# Fitting a minibinder to a strand-and-loop surface of PriB

The surface covered by the binder consisted of several β-strands, a short proline-containing turn between two of them, and a nearby polar loop. It belonged to PriB, a replication restart protein from Nitrosomonas, and the binder was a helical miniprotein of 88 residues.

Target sequence: MIPNPDPESSINRNQVIISGTITDLASPRYTPAGLMIAEFKLSHCSNQQEAGIQRRIEFEFEAIAIAETAEKIIRIGSGSNVEITGFIAKKNRLSNQLVLHVRDTRII

Starting binder sequence: SSEELEEFLRFVDAGDEEALRILYDVFRRRSPRFARAFREAEEDGEPLYYSREEYEEERRFIRRNGGEAERNDRQPRAYRRYFRRLRQ

Co-folded model of the target and the binder:
Amino acid sequence: MIPNPDPESSINRNQVIISGTITDLASPRYTPAGLMIAEFKLSHCSNQQEAGIQRRIEFEFEAIAIAETAEKIIRIGSGSNVEITGFIAKKNRLSNQLVLHVRDTRII
Amino acid sequence: SSEELEEFLRFVDAGDEEALRILYDVFRRRSPRFARAFREAEEDGEPLYYSREEYEEERRFIRRNGGEAERNDRQPRAYRRYFRRLRQ
């Protein structure tokens, strides 16, 4: 009998790599245990090729970081250009709005 | 103890239902600001997050009440049971 795989190793992936400018960086908030929460927007602009057509892509996306990643976002600051690796989730249980959760970030 | 309090708060962050109920019971009458924030977060479905000032004030309240609860005073029964588990 083949052992069941670890549930976290399923084929259901949720990973985003995207770059942009940190904007609307709010004052830090904190969890009850004291983990820092950074809430900001990522302003993105790129040119993408799709089906042979060049398209300009512009948007802002809400983002949230927690703990060490949040501290890094705060240190980097609003106005900086970054590349973010993270995942997408609903803003809250009652919303259809999506937010980007930051797993890793670097200045570019 | 301070170590037990820190561990308790990590369970609160993890969404442990019993820990969240205890946090609410401890603070609802001692911090009207906390009671409102907790209620609003529950109604909106969002996690409980504090501003820096709120965090520092609520942490002081938790620290004071955690110490008193260890002396088996007037704290909720669930609170004492929860801390006994942490000592295992």
């Amino acid at each position: 009998m083949i052992p069941n795989p670890d549930p976290e190793s399923s084929i259901n992936r949720n990973q985003v790599i995207i770059s942009g400018t940190i904007t609307d960086l709010a004052s830090p908030r904190y969890t009850p245990a004291g983990l820092m929460i950074a809430e900001f927007k990522l302003s993105h602009c790129s040119n993408q090729q799709e089906a042979g057509i060049q398209r300009r892509i512009e948007f802002e996306f809400e983002a949230i970081a927690i703990a060490e990643t949040a501290e890094k976002i705060i240190r980097i600051g609003s106005g900086s250009n970054v590349e973010i690796t993270g995942f997408i989730a609903k803003k809250n249980r009652l919303s259809n709005q999506l937010v980007l959760h930051v797993r890793d970030t670097r200045i570019i | 103890s301070s170590e037990e309090l820190e561990e308790f708060l990590r369970f609160v962050d993890a969404g442990d239902e019993e820990a969240l109920r205890i946090l609410y019971d401890v603070f609802r009458r001692r911090s009207p600001r906390f009671a409102r924030a907790f209620r609003e977060a529950e109604e909106d479905g969002e996690p409980l997050y504090y501003s820096r000032e709120e965090y520092e004030e609520e942490r002081r309240f938790i620290r004071r009440n955690g110490g008193e609860a260890e002396r088996n005073d007037r704290q909720p029964r669930a609170y004492r049971r929860y801390f006994r588990r942490l000592r295992q």

On the target, Y30 and T31 led into the turn at P32 and A33, and the polar loop ran from K91 to L94. Binder helix 1 met the turn through L9, V12 and D13. A binder loop placed L48, Y49 and Y50 against the turn and strands, and helix 4 set R52 and Y55 on target Y30.

All structures were predicted, and every outcome came from comparing computed interfaces rather than from measurement. Each round compared a variant with the current lead, the best design up to that point.

## Around the target's turn and polar loop

In round 1, the binder swap Y55F was computed to be strongly unfavorable. The tyrosine, on helix 4, had rested against target Y30 and G34, whereas the variant could not be placed reliably on PriB. Phenylalanine lacks only the hydroxyl, which suggested that this group mattered, although no hydrogen bond was seen that would explain why.

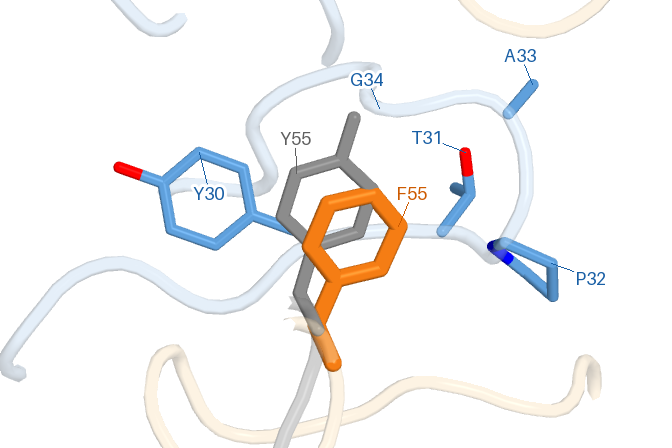
Binder swap Y55F near target Y30 to G34, with the old side chain in gray, the new one in orange and target residues in blue. Only one of the repeated predictions is pictured each time, with dashes for its possible hydrogen bonds; some don't hold up in repeat predictions, and the text doesn't count them.

Round 2 made the swap D13G in helix 1, and predicted affinity was far lower. The aspartate had fitted against target T31 and A33, hydrogen-bonding to T31 and to the backbone of A33. With glycine, no dependable binding position emerged, plausibly because it has no side chain to make those bonds and can also loosen a helix.

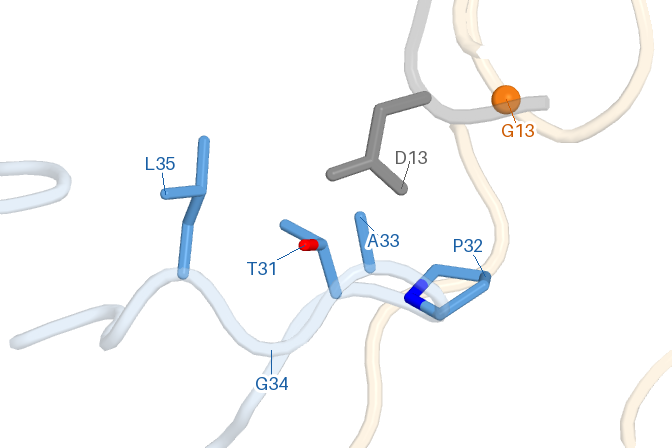
Binder swap D13G, overlaid on the earlier pose, with target T31 to L35.

G45Y, in round 3, was predicted to be very harmful. This glycine in the binder loop had only grazed target N92, R93 and L94, and replacing it left the arrangement of the complex uncertain. There may have been too little room for a ring, or the loop may have needed a backbone shape that glycine adopts easily.

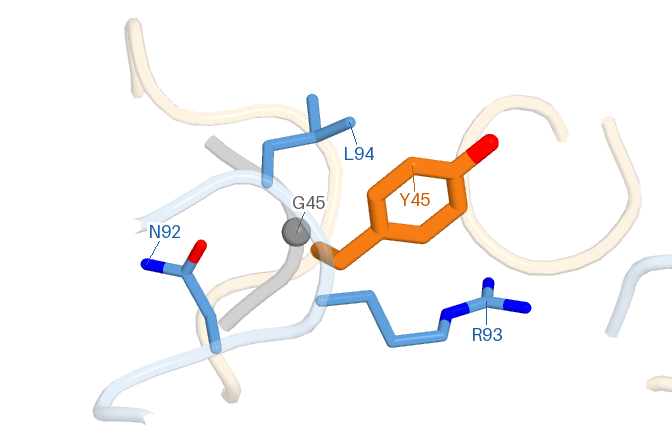
Binder swap G45Y beside target N92, R93 and L94.

Round 4 tried G45W at the same position, and it too was expected to hurt badly. The glycine's light contact with the polar loop again gave way to an unresolved complex. Tryptophan is larger still, so either explanation remained possible.

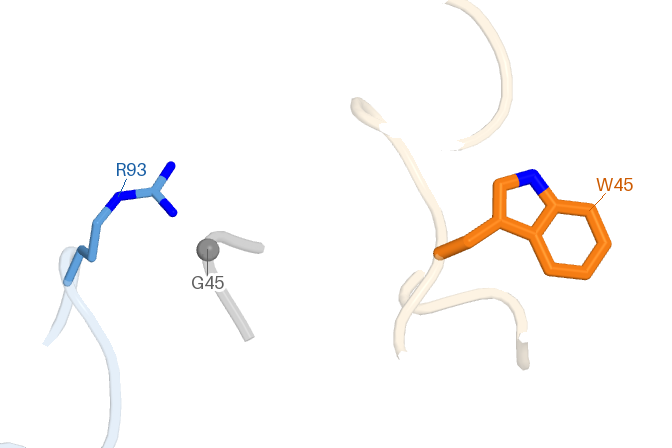
Binder swap G45W, overlaid on the earlier pose, with target R93.

In round 5, L48R in the binder loop gave much lower predicted affinity. Leucine had lain against the nonpolar ring of target P32, while the arginine variant found no convincing fit. A long, charged side chain was probably a poor partner for that ring.

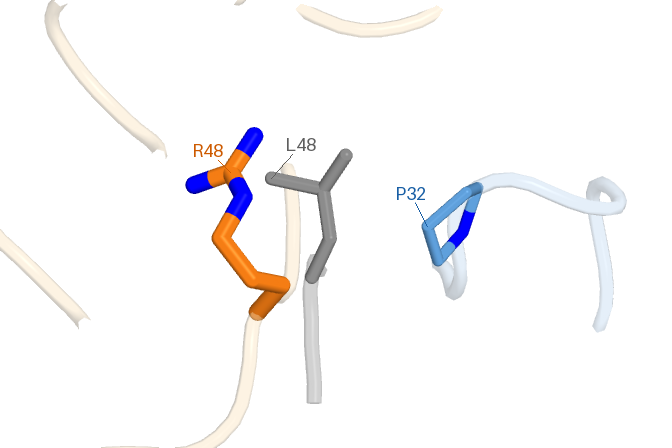
Binder swap L48R beside target P32.

Round 6 combined L9F, G45E and S51W, a set computed to be highly unfavorable. Binder L9 had sat against target A33, while G45 had skimmed the polar loop and S51, also in the binder loop, had skimmed target Y30. The variant had no trustworthy placement, and the loss could not be assigned to any one swap.

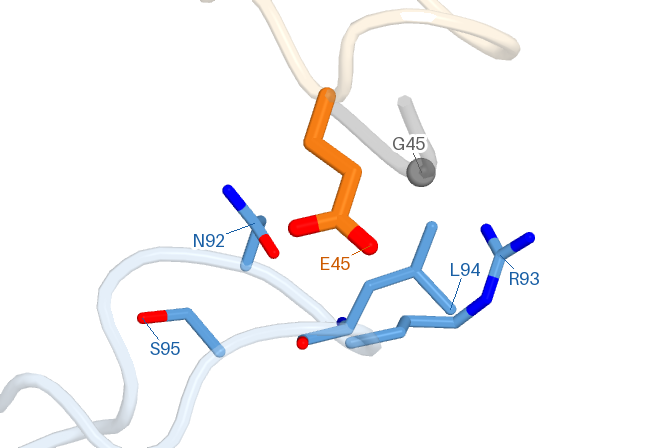
Binder swap G45E, overlaid on the earlier pose, with target N92 to S95.

R10Y, G45W and E46H came together in round 7 and were predicted to be very harmful. Binder R10, on helix 1, had made only glancing contact with target A33, as had the loop residue E46 with target N92. The new complex was poorly defined. G45W had done the same alone and may have sufficed here. The starting design remained the current lead.

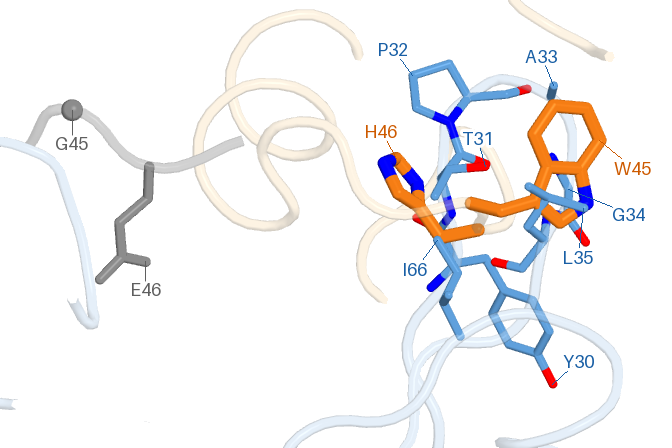
Binder swaps G45W and E46H, overlaid on the earlier pose, with target Y30 to L35 and I66.

## The strand leading into the turn

Round 8 introduced E40R, Y50F and G66L, and predicted affinity was much higher. Binder F50 kept the tyrosine's main-chain hydrogen bond with target Y30 and its contact with P32, but no longer leaned on T31. Positions 40, on helix 3, and 66, on helix 4, had no consistent contact with PriB before or after.

The contacts did not explain so large a gain. A less polar ring may have suited the proline, or the other swaps may have altered the binder's own fold, but none was tested alone. All three were carried forward in the current lead.

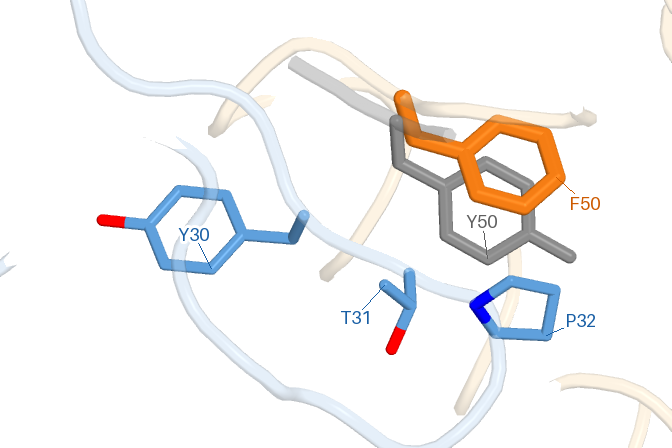
Binder swap Y50F beside target Y30, T31 and P32.

In round 9, D13P was expected to hurt severely. The aspartate's hydrogen bonds to target T31 and the A33 backbone had persisted in the current lead, but the proline variant could not be positioned with confidence. Like glycine, proline cannot supply those bonds, and it may also have distorted helix 1.

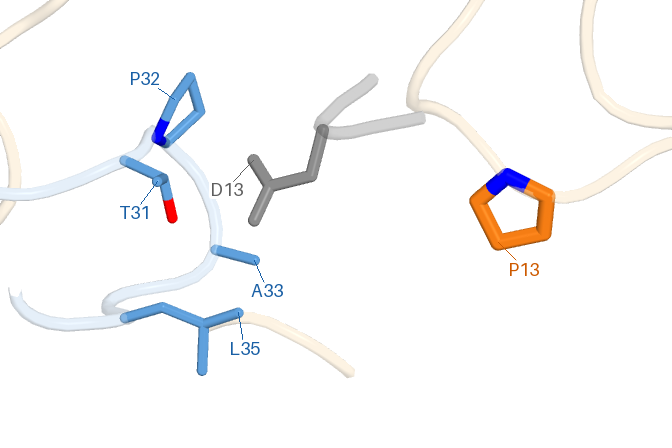
Binder swap D13P, overlaid on the earlier pose, with target T31, P32, A33 and L35.

F50S, in round 10, was computed to be strongly unfavorable. Phenylalanine had covered target P32 while its backbone paired with Y30, and with serine the binding mode became uncertain. Serine has the same backbone groups, so the ring was probably needed to bury the proline and steady that pairing.

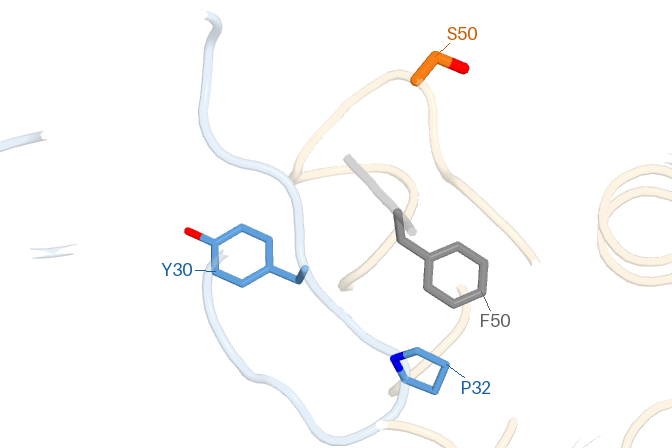
Binder swap F50S, overlaid on the earlier pose, with target Y30 and P32.

Round 11 shortened the neighboring loop residue with Y49A, which lowered predicted affinity. The tyrosine had spanned target R29, T31 and I37, whereas alanine reached only R29. Binder R40 also came close to target R29, bringing like charges together. Lost coverage of the strands, perhaps with some repulsion, was the likely cost.

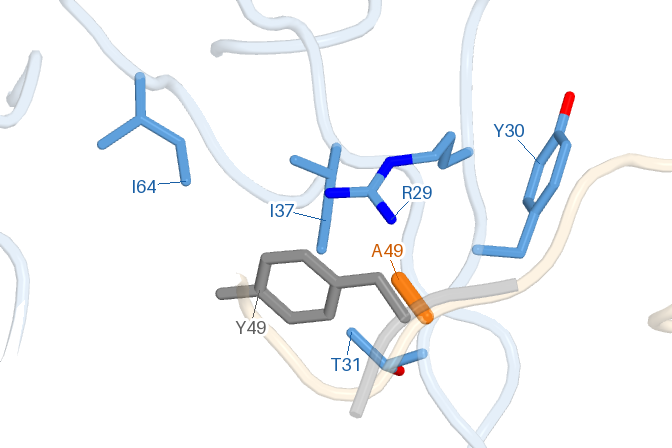
Binder swap Y49A with target R29, Y30, T31, I37 and I64.

## Helices 3 and 4 at the interface

In round 12, D44P at the end of binder helix 3 was predicted to be very harmful. Aspartate had brushed target N92 and L94, proline brushed only L94, and binder F50 gained contact with target T31. These small shifts did not account for the result. Proline's rigid ring and missing amide hydrogen may have disturbed the passage from helix to loop.

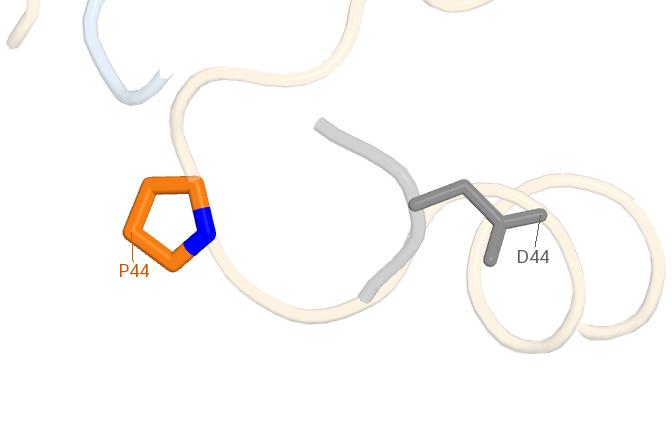
Binder swap D44P, with the earlier binder overlaid on the new pose.

Round 13 placed E58F on helix 4, a swap computed to be favorable. Glutamate had hardly reached target P32, but phenylalanine settled against it, although binder L48 lost its own contact there. A nonpolar side chain presumably suited the proline ring better than a carboxylate did. The variant became the current lead.

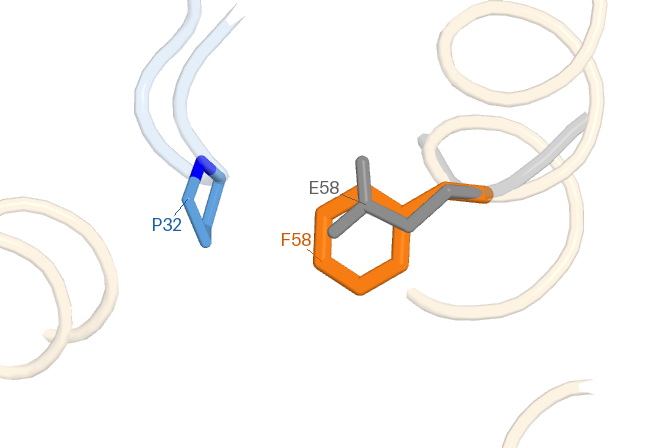
Binder swap E58F beside target P32.

With F58L in round 14, predicted affinity was higher again. Leucine kept the contact with target P32, and the contacts at the polar loop rearranged. The backbones of binder E42 and E43 gained hydrogen bonds to target R93, and the D44 backbone paired with that of R93. In exchange, binder G45 lost a main-chain bond to R93, and E46 stopped packing against target N92.

The smaller hydrophobic residue may have covered the proline while letting the binder seat more comfortably. L58 was carried forward in the current lead.

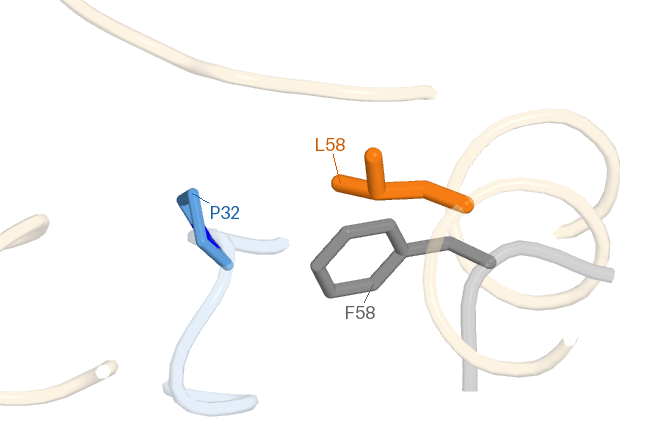
Binder swap F58L beside target P32.

## Polar side chains across the interface

Round 15 tested S51Y in the binder loop, and it was expected to hurt considerably. Serine had lightly touched target R29 and Y30. Tyrosine pressed against R29, but binder Y55 lost a contact with target T31. The added bulk seemed to have bought local packing at the expense of the surrounding fit.

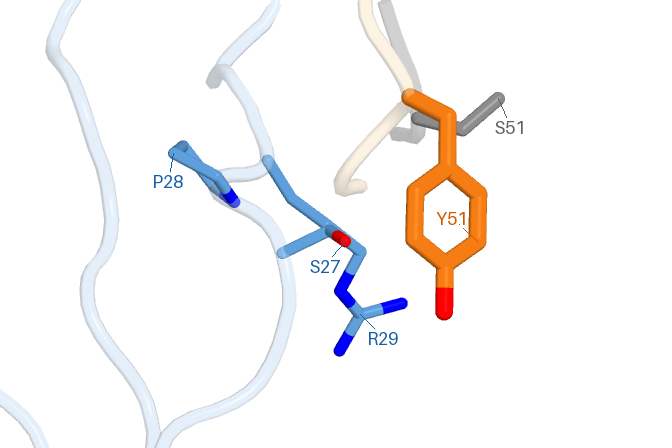
Binder swap S51Y beside target S27, P28 and R29.

E46V, in round 16, was predicted to be harmless but of no clear benefit. The binder's glutamate had hydrogen-bonded to target N92, and valine packed against that residue instead. One kind of contact apparently made up for the other, and the current lead kept E46.

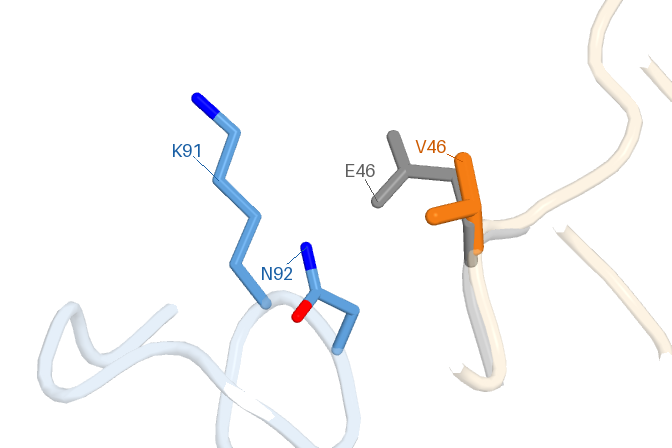
Binder swap E46V beside target K91 and N92.

Round 17 combined R39Q, R52P and A69I, which together were computed to be unfavorable. Positions 39, on helix 3, and 69, on helix 4, made no lasting contact with PriB in either form, and P52 lay against target Y30 as arginine had. Binder E43 and D44 lost their backbone bonds to target R93, and D44 left L94, while G45 regained its main-chain bond to R93. A weaker hold on the polar loop could have explained the decline, but the responsible swap was not isolated.

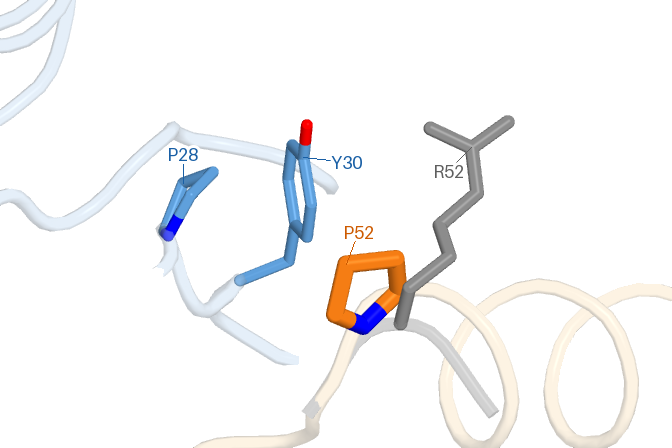
Binder swap R52P beside target P28 and Y30.

In round 18, D13A gave far lower predicted affinity. Alanine lost the hydrogen bonds to target T31 and the A33 backbone, keeping only a faint contact with A33. Binder E42, E43 and D44 also lost their backbone bonds to target R93. Because alanine suits a helix well, the missing aspartate side chain, more than helix disruption, was the likeliest common cause across glycine, proline and alanine.

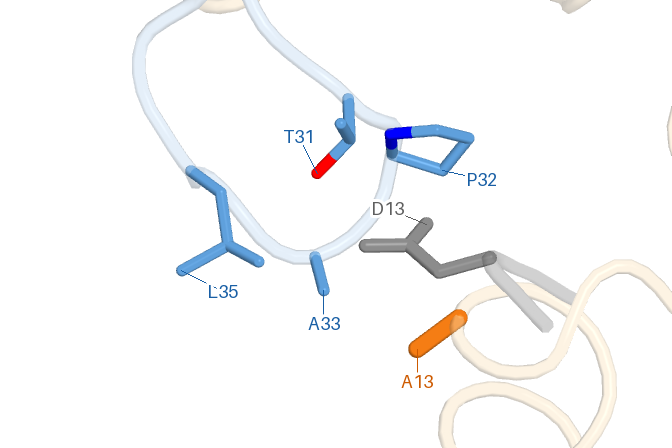
Binder swap D13A with target T31, P32, A33 and L35.

## The whole interface

The best design in the series was the variant from round 14, which differed from the start by E40R, Y50F, E58L and G66L. Its predicted affinity was much higher than that of the starting design, and its interface was modelled with confidence.

Final binder sequence: SSEELEEFLRFVDAGDEEALRILYDVFRRRSPRFARAFRRAEEDGEPLYFSREEYEELRRFIRRNLGEAERNDRQPRAYRRYFRRLRQ

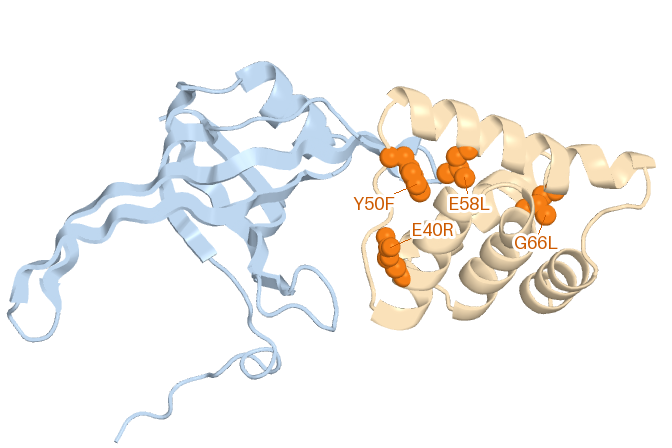
The whole final complex, with the target in pale blue, the binder in pale orange and side chains that differ from the start as orange spheres.

The predictions favored a binder that surrounded target P32 with nonpolar side chains, here L9, V12, L48, F50 and L58. At binder position 58, leucine ranked above phenylalanine, which ranked above glutamate. Beside this patch, the predictions favored aspartate at 13 to hydrogen-bond with target T31 and the A33 backbone. They also favored tyrosine at 49 across the strands, an aromatic ring at 50 with its backbone paired to target Y30, and tyrosine over phenylalanine at 55.

At the target's polar loop, the preferred design held R93 through the backbone of binder residues 42 to 44, while position 46 accepted glutamate or valine. The predictions weighed against large rings at binder positions 45 and 51, arginine at 48, proline at 13 or 44, and small replacements for the side chains at 13, 49 and 50.